# Side-chain changes in a minibinder against CutA

The target was the divalent-cation tolerance protein CutA from unclassified Candidatus Omnitrophota.

Target sequence: MLLSTVRSRSEGSTLAGLLVRKRLAACVNILPGISSIYRWKGSVERARECLLIIKTDARHLKQVESMIRKHHTYEVPEMIGWPILFGHRPYLTWLEASVAH

Starting binder sequence: RKYKSEAILEAADVLDALDNRAEEIKEKYNVEKNKLFKKAKEILFDTQIAVFETDDPEKQKRWVKKAKKEVEKLIEKLEKKAKKGGVGEEDEEQ

Backbone model:
Amino acid sequence: MLLSTVRSRSEGSTLAGLLVRKRLAACVNILPGISSIYRWKGSVERARECLLIIKTDARHLKQVESMIRKHHTYEVPEMIGWPILFGHRPYLTWLEASVAH
Amino acid sequence: RKYKSEAILEAADVLDALDNRAEEIKEKYNVEKNKLFKKAKEILFDTQIAVFETDDPEKQKRWVKKAKKEVEKLIEKLEKKAKKGGVGEEDEEQ
Repeated sequence: MLLSTVRSRSEGSTLAGLLVRKRLAACVNILPGISSIYRWKGSVERARECLLIIKTDARHLKQVESMIRKHHTYEVPEMIGWPILFGHRPYLTWLEASVAH
Repeated sequence: RKYKSEAILEAADVLDALDNRAEEIKEKYNVEKNKLFKKAKEILFDTQIAVFETDDPEKQKRWVKKAKKEVEKLIEKLEKKAKKGGVGEEDEEQ
């Protein structure tokens, strides 16, 4: 599972659609209207952003990273993740079937 | 946030604005399944991908300009059709 932030809902929707169409992710949740507070070049900044929650497996992490990096407006996009430790078994079966082999 | 390039940022800004306009019309008139709306969204999707996969700022500008013209026509047609549907119930276009 990966998290990434984009600057807008429309950018997030396009990236999500691309990842799913290419079967690099089974599902992407798009949460618009998040507030981000971060330090940049010595100043604390605020932004309204869009959060992507990307459901994929370990085999596709590098390809998902490459796609996000290529189709992101930020020079250094947020891309952090962790393994799914627990899940409903039919959902996990669907997730596996939904990504490229 | 540090952006990749000014050309990418400018293209993204235009595409974001067009998508926001399309979404506003969809929400106001409930036209998510309309062919004009779907076509507008398809053009926006394809254009964004093309812009980010191209290294040429002049191609990026041309493609966004073309998409803007096409999407604005579709949005205008969509809004006119939606108003006639609602206007036909209360008001008529003159």

All structures and outcomes described here were computed, not measured.

## Ala12Tyr and Phe45Asp

Once tyrosine was introduced in place of Ala12 and aspartate in place of Phe45, predicted binding weakened, so the starting design remained the template. Phe45 had rested on the target's Thr14, Gly17 and Arg21, while Ala12 had grazed its Arg7 and Thr73. The mutant could not be placed reliably, leaving lost ring packing and crowding by tyrosine as guesses.

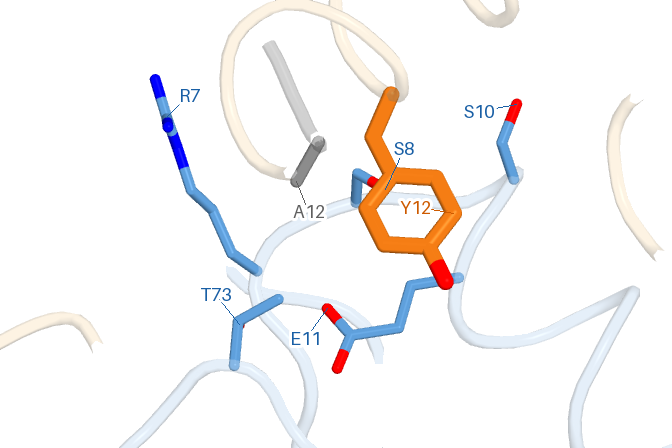
Tyrosine in place of Ala12 near target Arg7 and Thr73, with the old side chain gray, the new one orange and target residues blue. The close-ups each come from a single predicted structure, whose polar contacts are dashed; a bond that most other predictions lack is treated as absent in the text.

## Tyr3Ile and Glu53Val

With isoleucine in place of Tyr3 and valine in place of Glu53, predicted binding trailed the template's. Tyr3 had lain against target Thr73 and Tyr74, and Glu53 against target Lys70 and His71, hydrogen-bonding to the histidine. No dependable pose emerged, though the new side chains offered neither an aromatic ring nor a hydrogen-bonding group.

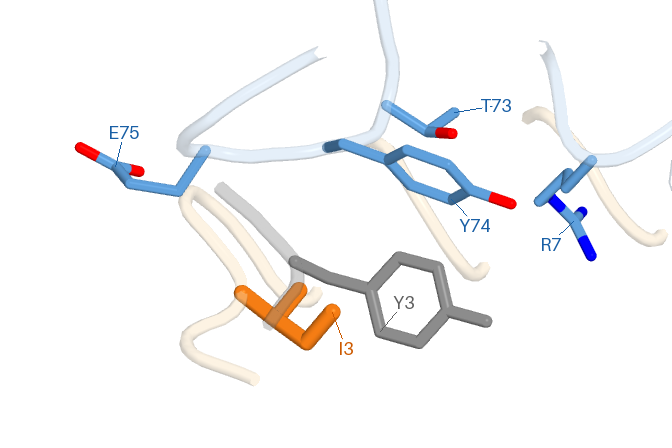
Isoleucine in place of Tyr3, overlaid on the template's pose beside target Thr73 and Tyr74.

## Lys35Arg, Gln48Asn and Phe52Asn

Given arginine in place of Lys35 and asparagine in place of both Gln48 and Phe52, the complex was predicted to be about as stable as before, and the template was kept. Position 35 made no lasting contact either way. Asn48 preserved the hydrogen bond to target Thr14 and added one to Ser10, perhaps offsetting the loss of Phe52's packing against target His72 and Thr73.

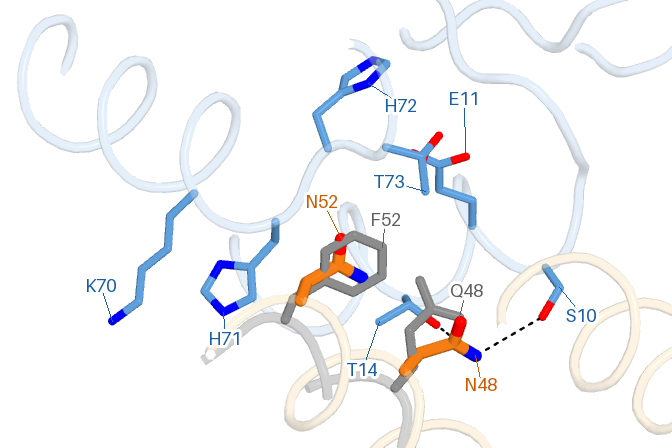
Asparagine in place of Phe52 and Gln48, with target Ser10, Thr14 and His71.

## Glu23Ile and Phe45Lys

All told, the mutant with isoleucine in place of Glu23 and lysine in place of Phe45 was predicted to bind more weakly. Its position was uncertain, but charge may have mattered: an acid beside target Arg9 was gone, and a positive side chain replaced the ring beside target Arg21.

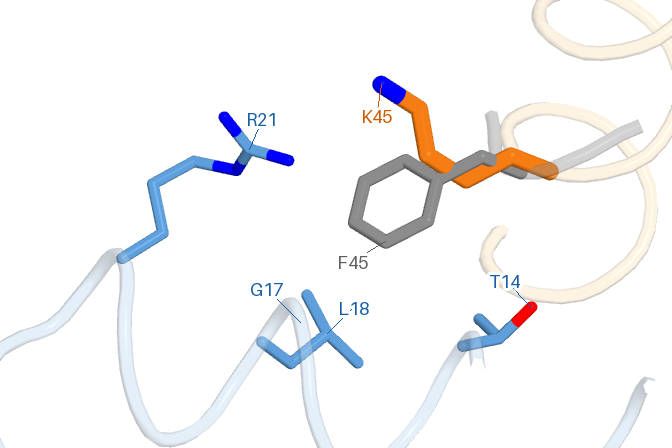
Lysine in place of Phe45, with target Thr14, Gly17, Leu18 and Arg21.

## Leu9Val and Glu53Arg

Against the target, the mutant with valine in place of Leu9 and arginine in place of Glu53 was predicted to perform on par with the template, and was not adopted. Val9, like leucine, only brushed target Arg7. Arg53 lost touch with target Lys70 but still packed and hydrogen-bonded with His71, suggesting that negative charge was dispensable here.

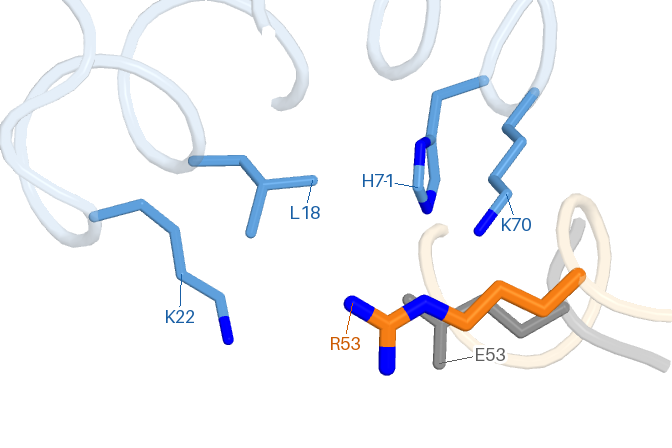
Arginine in place of Glu53, with target Lys70 and His71.

## Arg1Asn and Phe45Leu

Once asparagine stood in place of Arg1 and leucine in place of Phe45, the design became a weaker binder in the prediction. Arg1 had leaned on the target's Tyr38 and Tyr74 and formed a salt bridge with its Glu49. Short, neutral asparagine probably could not do both, and leucine may have covered less of the target helix, but no trustworthy pose confirmed either idea.

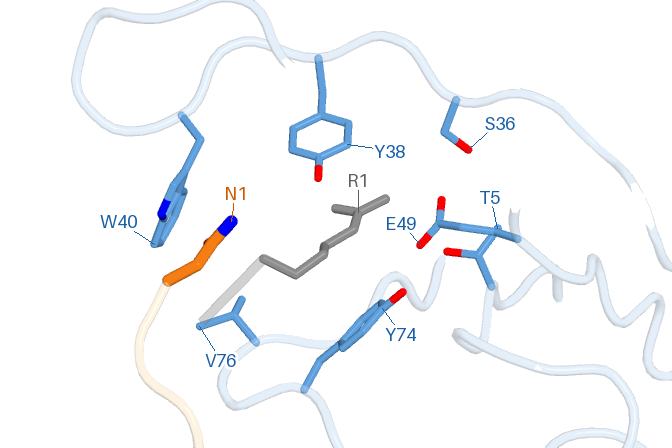
Asparagine in place of Arg1, overlaid on the template's pose near target Tyr38, Glu49 and Tyr74.

## Lys2Arg, Asp16Ala and Asn20Asp

Computed binding with arginine in place of Lys2, alanine in place of Asp16 and aspartate in place of Asn20 resembled that of the template, which stayed unchanged. Arg2 kept the backbone hydrogen bond to target Glu75 and also reached Trp40. Ala16 gave up a salt bridge to target Arg7 and hydrogen bonds to Ser8 and Ser10, while Asp20 turned a hydrogen bond with target Arg9 into a salt bridge. Gains and losses may have cancelled.

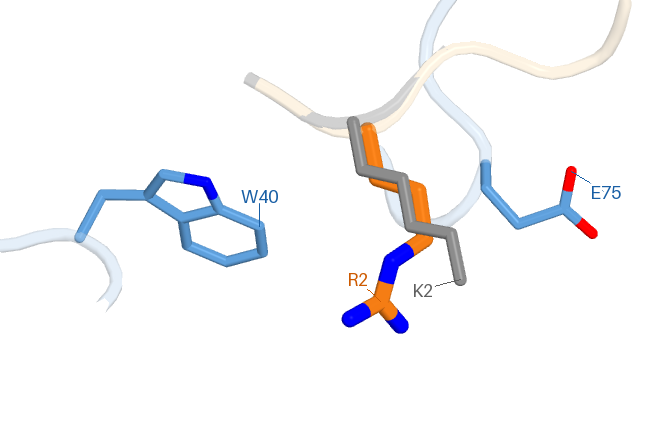
Arginine in place of Lys2, with target Trp40 and Glu75.

## Lys2Arg and Gln48His

When the binder acquired arginine in place of Lys2 and histidine in place of Gln48, the predicted complex became far more stable, and this mutant became the template. Arg2 again reached target Trp40, despite the like charge of target Lys41 nearby. His48 traded glutamine's hydrogen bond to target Thr14 for bonds to the backbone and side chain of target His71, and packed against both residues. Binder Ile49 also settled against that histidine.

A rigid, polar ring plausibly suited the space between the two target helices. Neither change was tested alone, however, so the credit could not be divided.

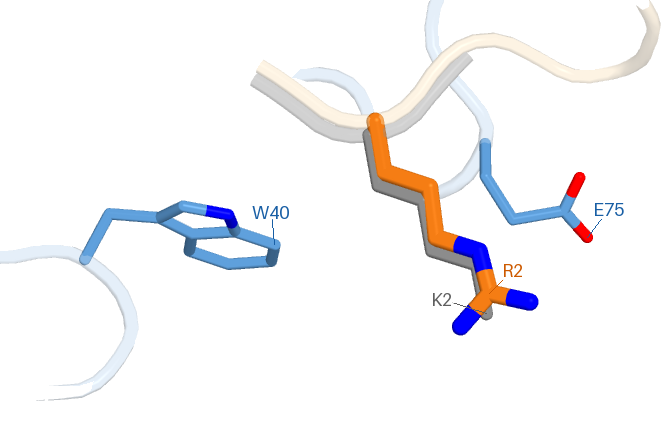
Arginine in place of Lys2, beside target Trp40 and Glu75.

## Asn20Asp, Glu42Gln and Phe52Leu

Overall, the mutant with aspartate in place of Asn20, glutamine in place of Glu42 and leucine in place of Phe52 was predicted to bind more strongly, and it became the template. Leu52 retained the packing against target His71 and Thr73, though not His72. Asp20 lost the hydrogen bond to target Arg9, and Gln42 scarcely reached target Arg21. Binder Lys4, Ala12 and His48 gained packing on the target's Tyr74, Arg7 and Glu11, respectively, but other hydrogen bonds disappeared, so the contacts did not clearly explain the gain.

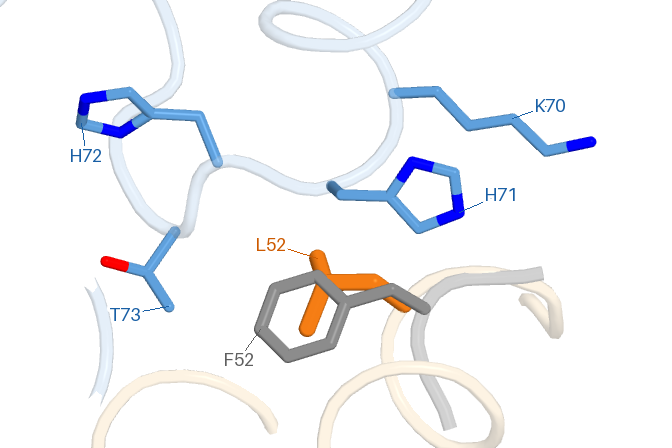
Leucine in place of Phe52, with target His71, His72 and Thr73.

## Arg1Met, Ile8Met and Phe45Glu

With methionine in place of both Arg1 and Ile8 and glutamate in place of Phe45, predicted performance fell far below the template's. Met1 lost the salt bridge to target Glu49, whereas Met8 still lay against target Thr73. Glu45 paired with target Arg21 but abandoned the ring's packing across Thr14, Gly17 and Leu18. An ion pair was probably poor compensation for that buried surface.

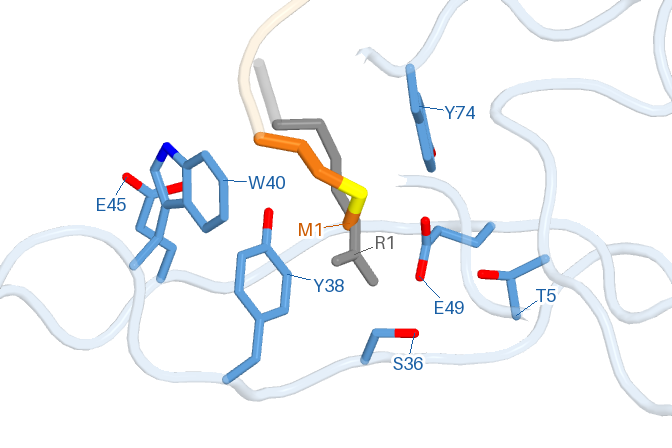
Methionine in place of Arg1, with target Tyr38, Glu45, Glu49 and Tyr74.

## Arg1Val, Lys4Leu and Ala12Gln

Once it carried valine in place of Arg1, leucine in place of Lys4 and glutamine in place of Ala12, the design was predicted to be a far weaker binder. Lys4 had hydrogen-bonded to the backbone of target Arg69, Lys70 and His72, at a helix end where positive charge is generally welcome. Leucine's side chain could not do that, nor could valine pair with target Glu49. Without a credible pose, glutamine's effect near target Arg7 was unclear.

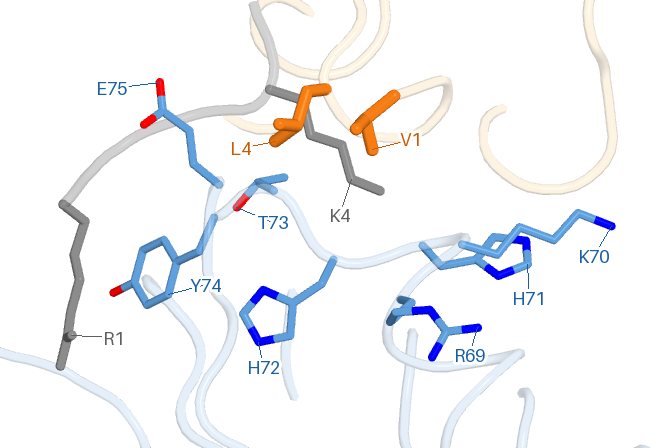
Leucine in place of Lys4 and valine in place of Arg1, with target Arg69 through Glu75.

## Tyr3Leu, His48Arg and Ile49Val

Modelled binding with leucine in place of Tyr3, arginine in place of His48 and valine in place of Ile49 lagged far behind the template's. Leu3 held on to target Tyr74 but lost Arg7 and Thr73. Arg48 hydrogen-bonded to target Ser10 instead of the His71 backbone, and the shorter Val49 hardly reached target Thr14 and His71. The binder's N-terminal loop and second helix apparently loosened together.

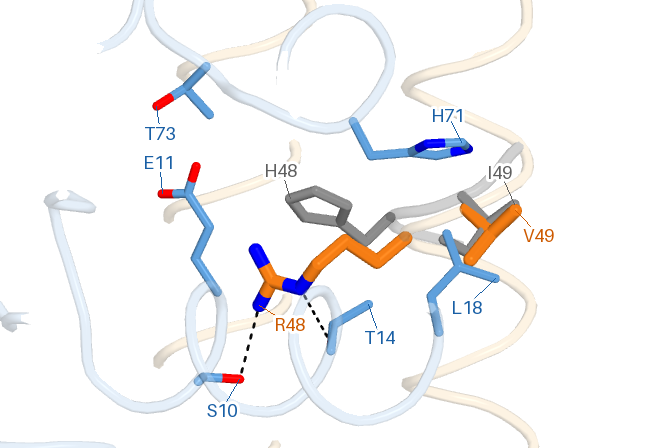
Arginine in place of His48 and valine in place of Ile49, with target Ser10, Thr14 and His71.

## Arg1Ala and Leu52Ile

Given alanine in place of Arg1 and isoleucine in place of Leu52, the complex was expected to be far less stable. Ala1 lost arginine's contacts, although binder Arg2 took over target Glu49 and Tyr74. Ile52 kept leucine's partners, yet binder His48 and Ile49 lost their hold on target His71. Branching close to the backbone may have disturbed those neighbours, but the truncation at position 1 could equally have caused the drop.

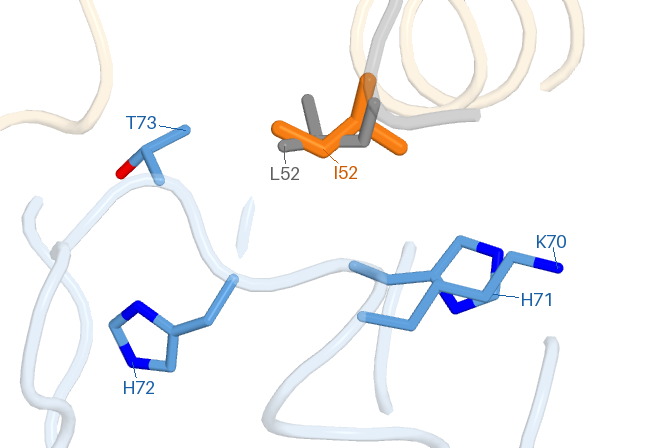
Isoleucine in place of Leu52, with target His71 and Thr73.

## Arg2Phe and Leu9Asp

Taken together, phenylalanine in place of Arg2 and aspartate in place of Leu9 gave much weaker predicted binding. Arg2 had run alongside target Glu75, where a positive charge presumably helped, and Leu9 had only skimmed target Arg7. The mutant found no convincing placement, so the cause remained unresolved.

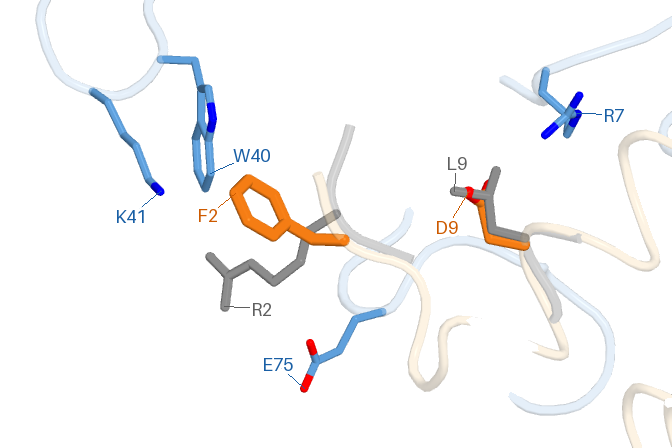
Phenylalanine in place of Arg2 and aspartate in place of Leu9, overlaid on the template's pose with target Arg7, Trp40 and Glu75.

## Lys4Thr and Phe45Gln

Against the target, the mutant with threonine in place of Lys4 and glutamine in place of Phe45 was predicted to fare far worse than the template. Its pose was unreliable. Threonine was probably too short to reach the backbone around target Lys70, and glutamine too polar to replace the ring over target Gly17 and Leu18.

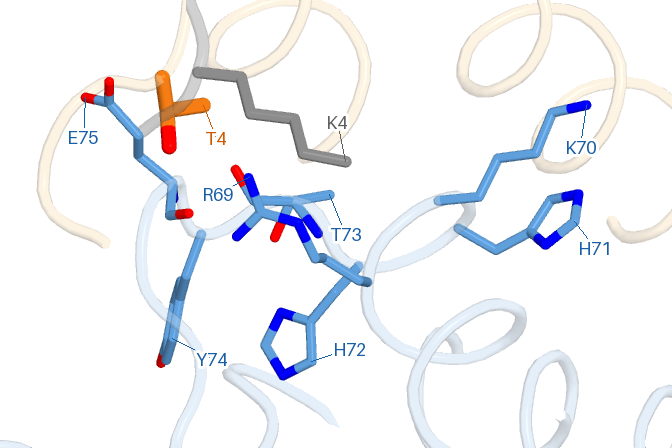
Threonine in place of Lys4, overlaid on the template's pose near target Arg69, Lys70 and His72.

## Asp16Asn and Glu53Ala

Once asparagine was put in place of Asp16 and alanine in place of Glu53, computed binding became far weaker, with no well-defined pose. Asp16 had paired with target Arg7, and Glu53 had hydrogen-bonded to target His71. Each acid had been replaced earlier without net harm, so losing both, or losing a long side chain at position 53, may have been the problem.

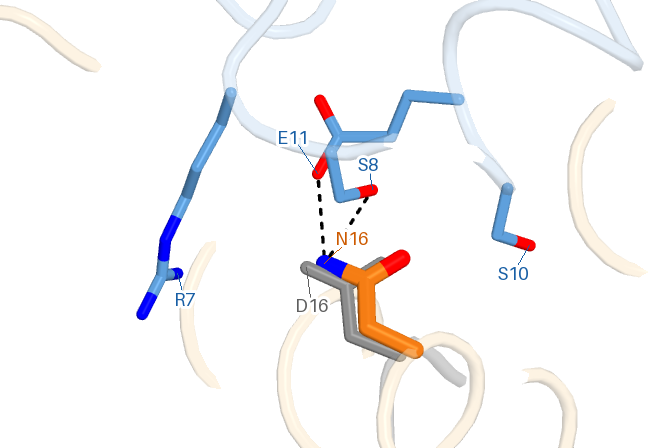
Asparagine in place of Asp16, with target Arg7, Ser8 and Ser10.

## Arg2Tyr and Glu23Gln

Predicted binding with tyrosine in place of Arg2 and glutamine in place of Glu23 fell short of the template's. Tyr2 kept the backbone hydrogen bond to target Glu75 but shifted its packing to target Trp40 and Lys41. Gln23 still touched target Arg9, without the salt bridge. Poorer charge matching was a plausible cause at either site.

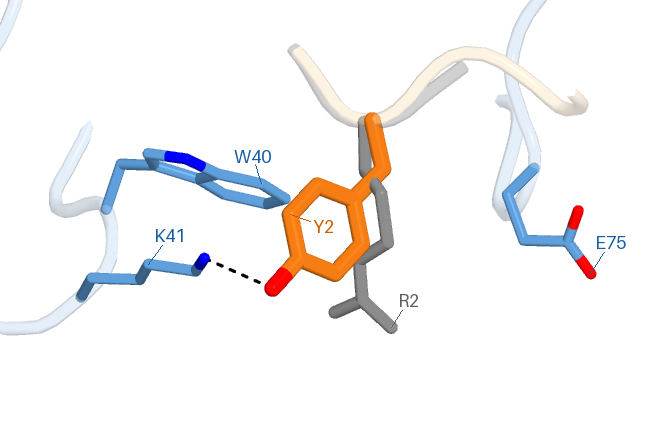
Tyrosine in place of Arg2, with target Trp40, Lys41 and Glu75.

## Asp19Leu and Glu23His

When the binder took leucine in place of Asp19 and histidine in place of Glu23, the modelled complex was far less stable. Both acids had formed salt bridges with target Arg9. Leu19 retained only the packing against target Ser10, and His23 made no persistent contact, suggesting that this arginine needed an acidic partner.

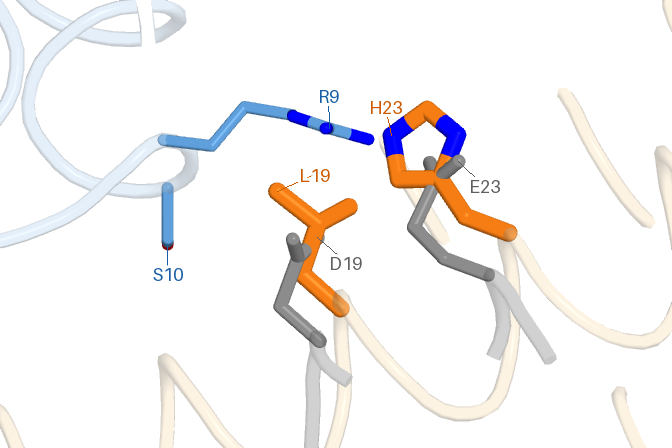
Leucine in place of Asp19 and histidine in place of Glu23, with target Arg9 and Ser10.

## Ile8Asn, Asp16His and Asp19Leu

All told, the mutant with asparagine in place of Ile8, histidine in place of Asp16 and leucine in place of Asp19 was predicted to bind far more weakly. It could not be positioned with confidence. Removing a nonpolar partner of target Thr73 and acids facing target Arg7 and Arg9 probably undermined the first helix's grip.

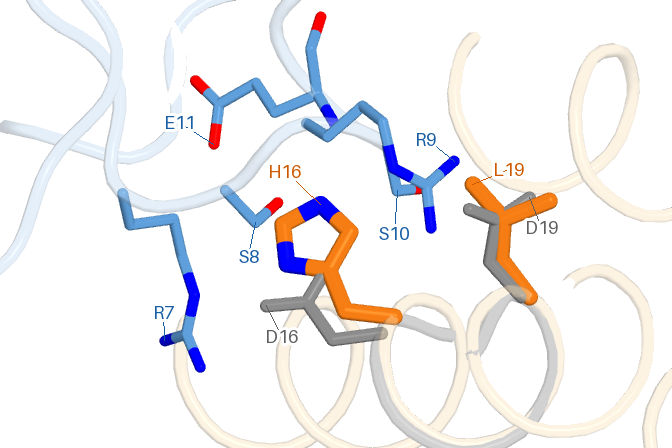
Histidine in place of Asp16 and leucine in place of Asp19, overlaid on the template's pose with target Arg7 through Glu11.

## The final design and what the predictions favored

The best design carried arginine in place of Lys2, aspartate in place of Asn20, glutamine in place of Glu42, histidine in place of Gln48 and leucine in place of Phe52. It was predicted to bind far better than the starting design, through a confidently modelled interface.

Final binder sequence: RRYKSEAILEAADVLDALDDRAEEIKEKYNVEKNKLFKKAKQILFDTHIAVLETDDPEKQKRWVKKAKKEVEKLIEKLEKKAKKGGVGEEDEEQ

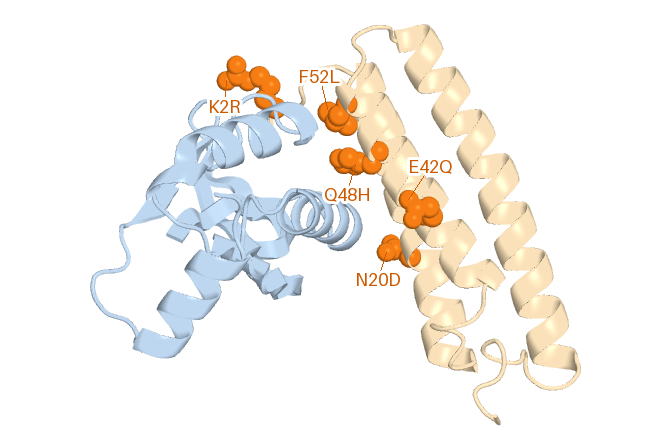
The final complex, with the target pale blue, the binder pale orange and side chains that differ from the start as orange spheres.

Because changes always came in groups, the preferences at single positions remained inferences. In the binder's N-terminal loop, the predictions favored backbone pairing with target Thr73 and Glu75, supported by arginine at position 1 for target Glu49, a basic residue at 2, tyrosine at 3 for packing, and lysine at 4 to cap the target helix. Along the first helix they favored acids facing target Arg7 and Arg9, especially the pair at 19 and 23. On the second helix they favored phenylalanine at 45 over target Gly17, with histidine at 48, isoleucine at 49, leucine at 52 and a long hydrogen-bonding side chain at 53 gathered around target His71.

The changes to avoid were neutralizing the acids at 19 and 23 and replacing binder Arg1, Tyr3, Lys4 or Phe45, since every mutant that did any of these was predicted to bind more weakly.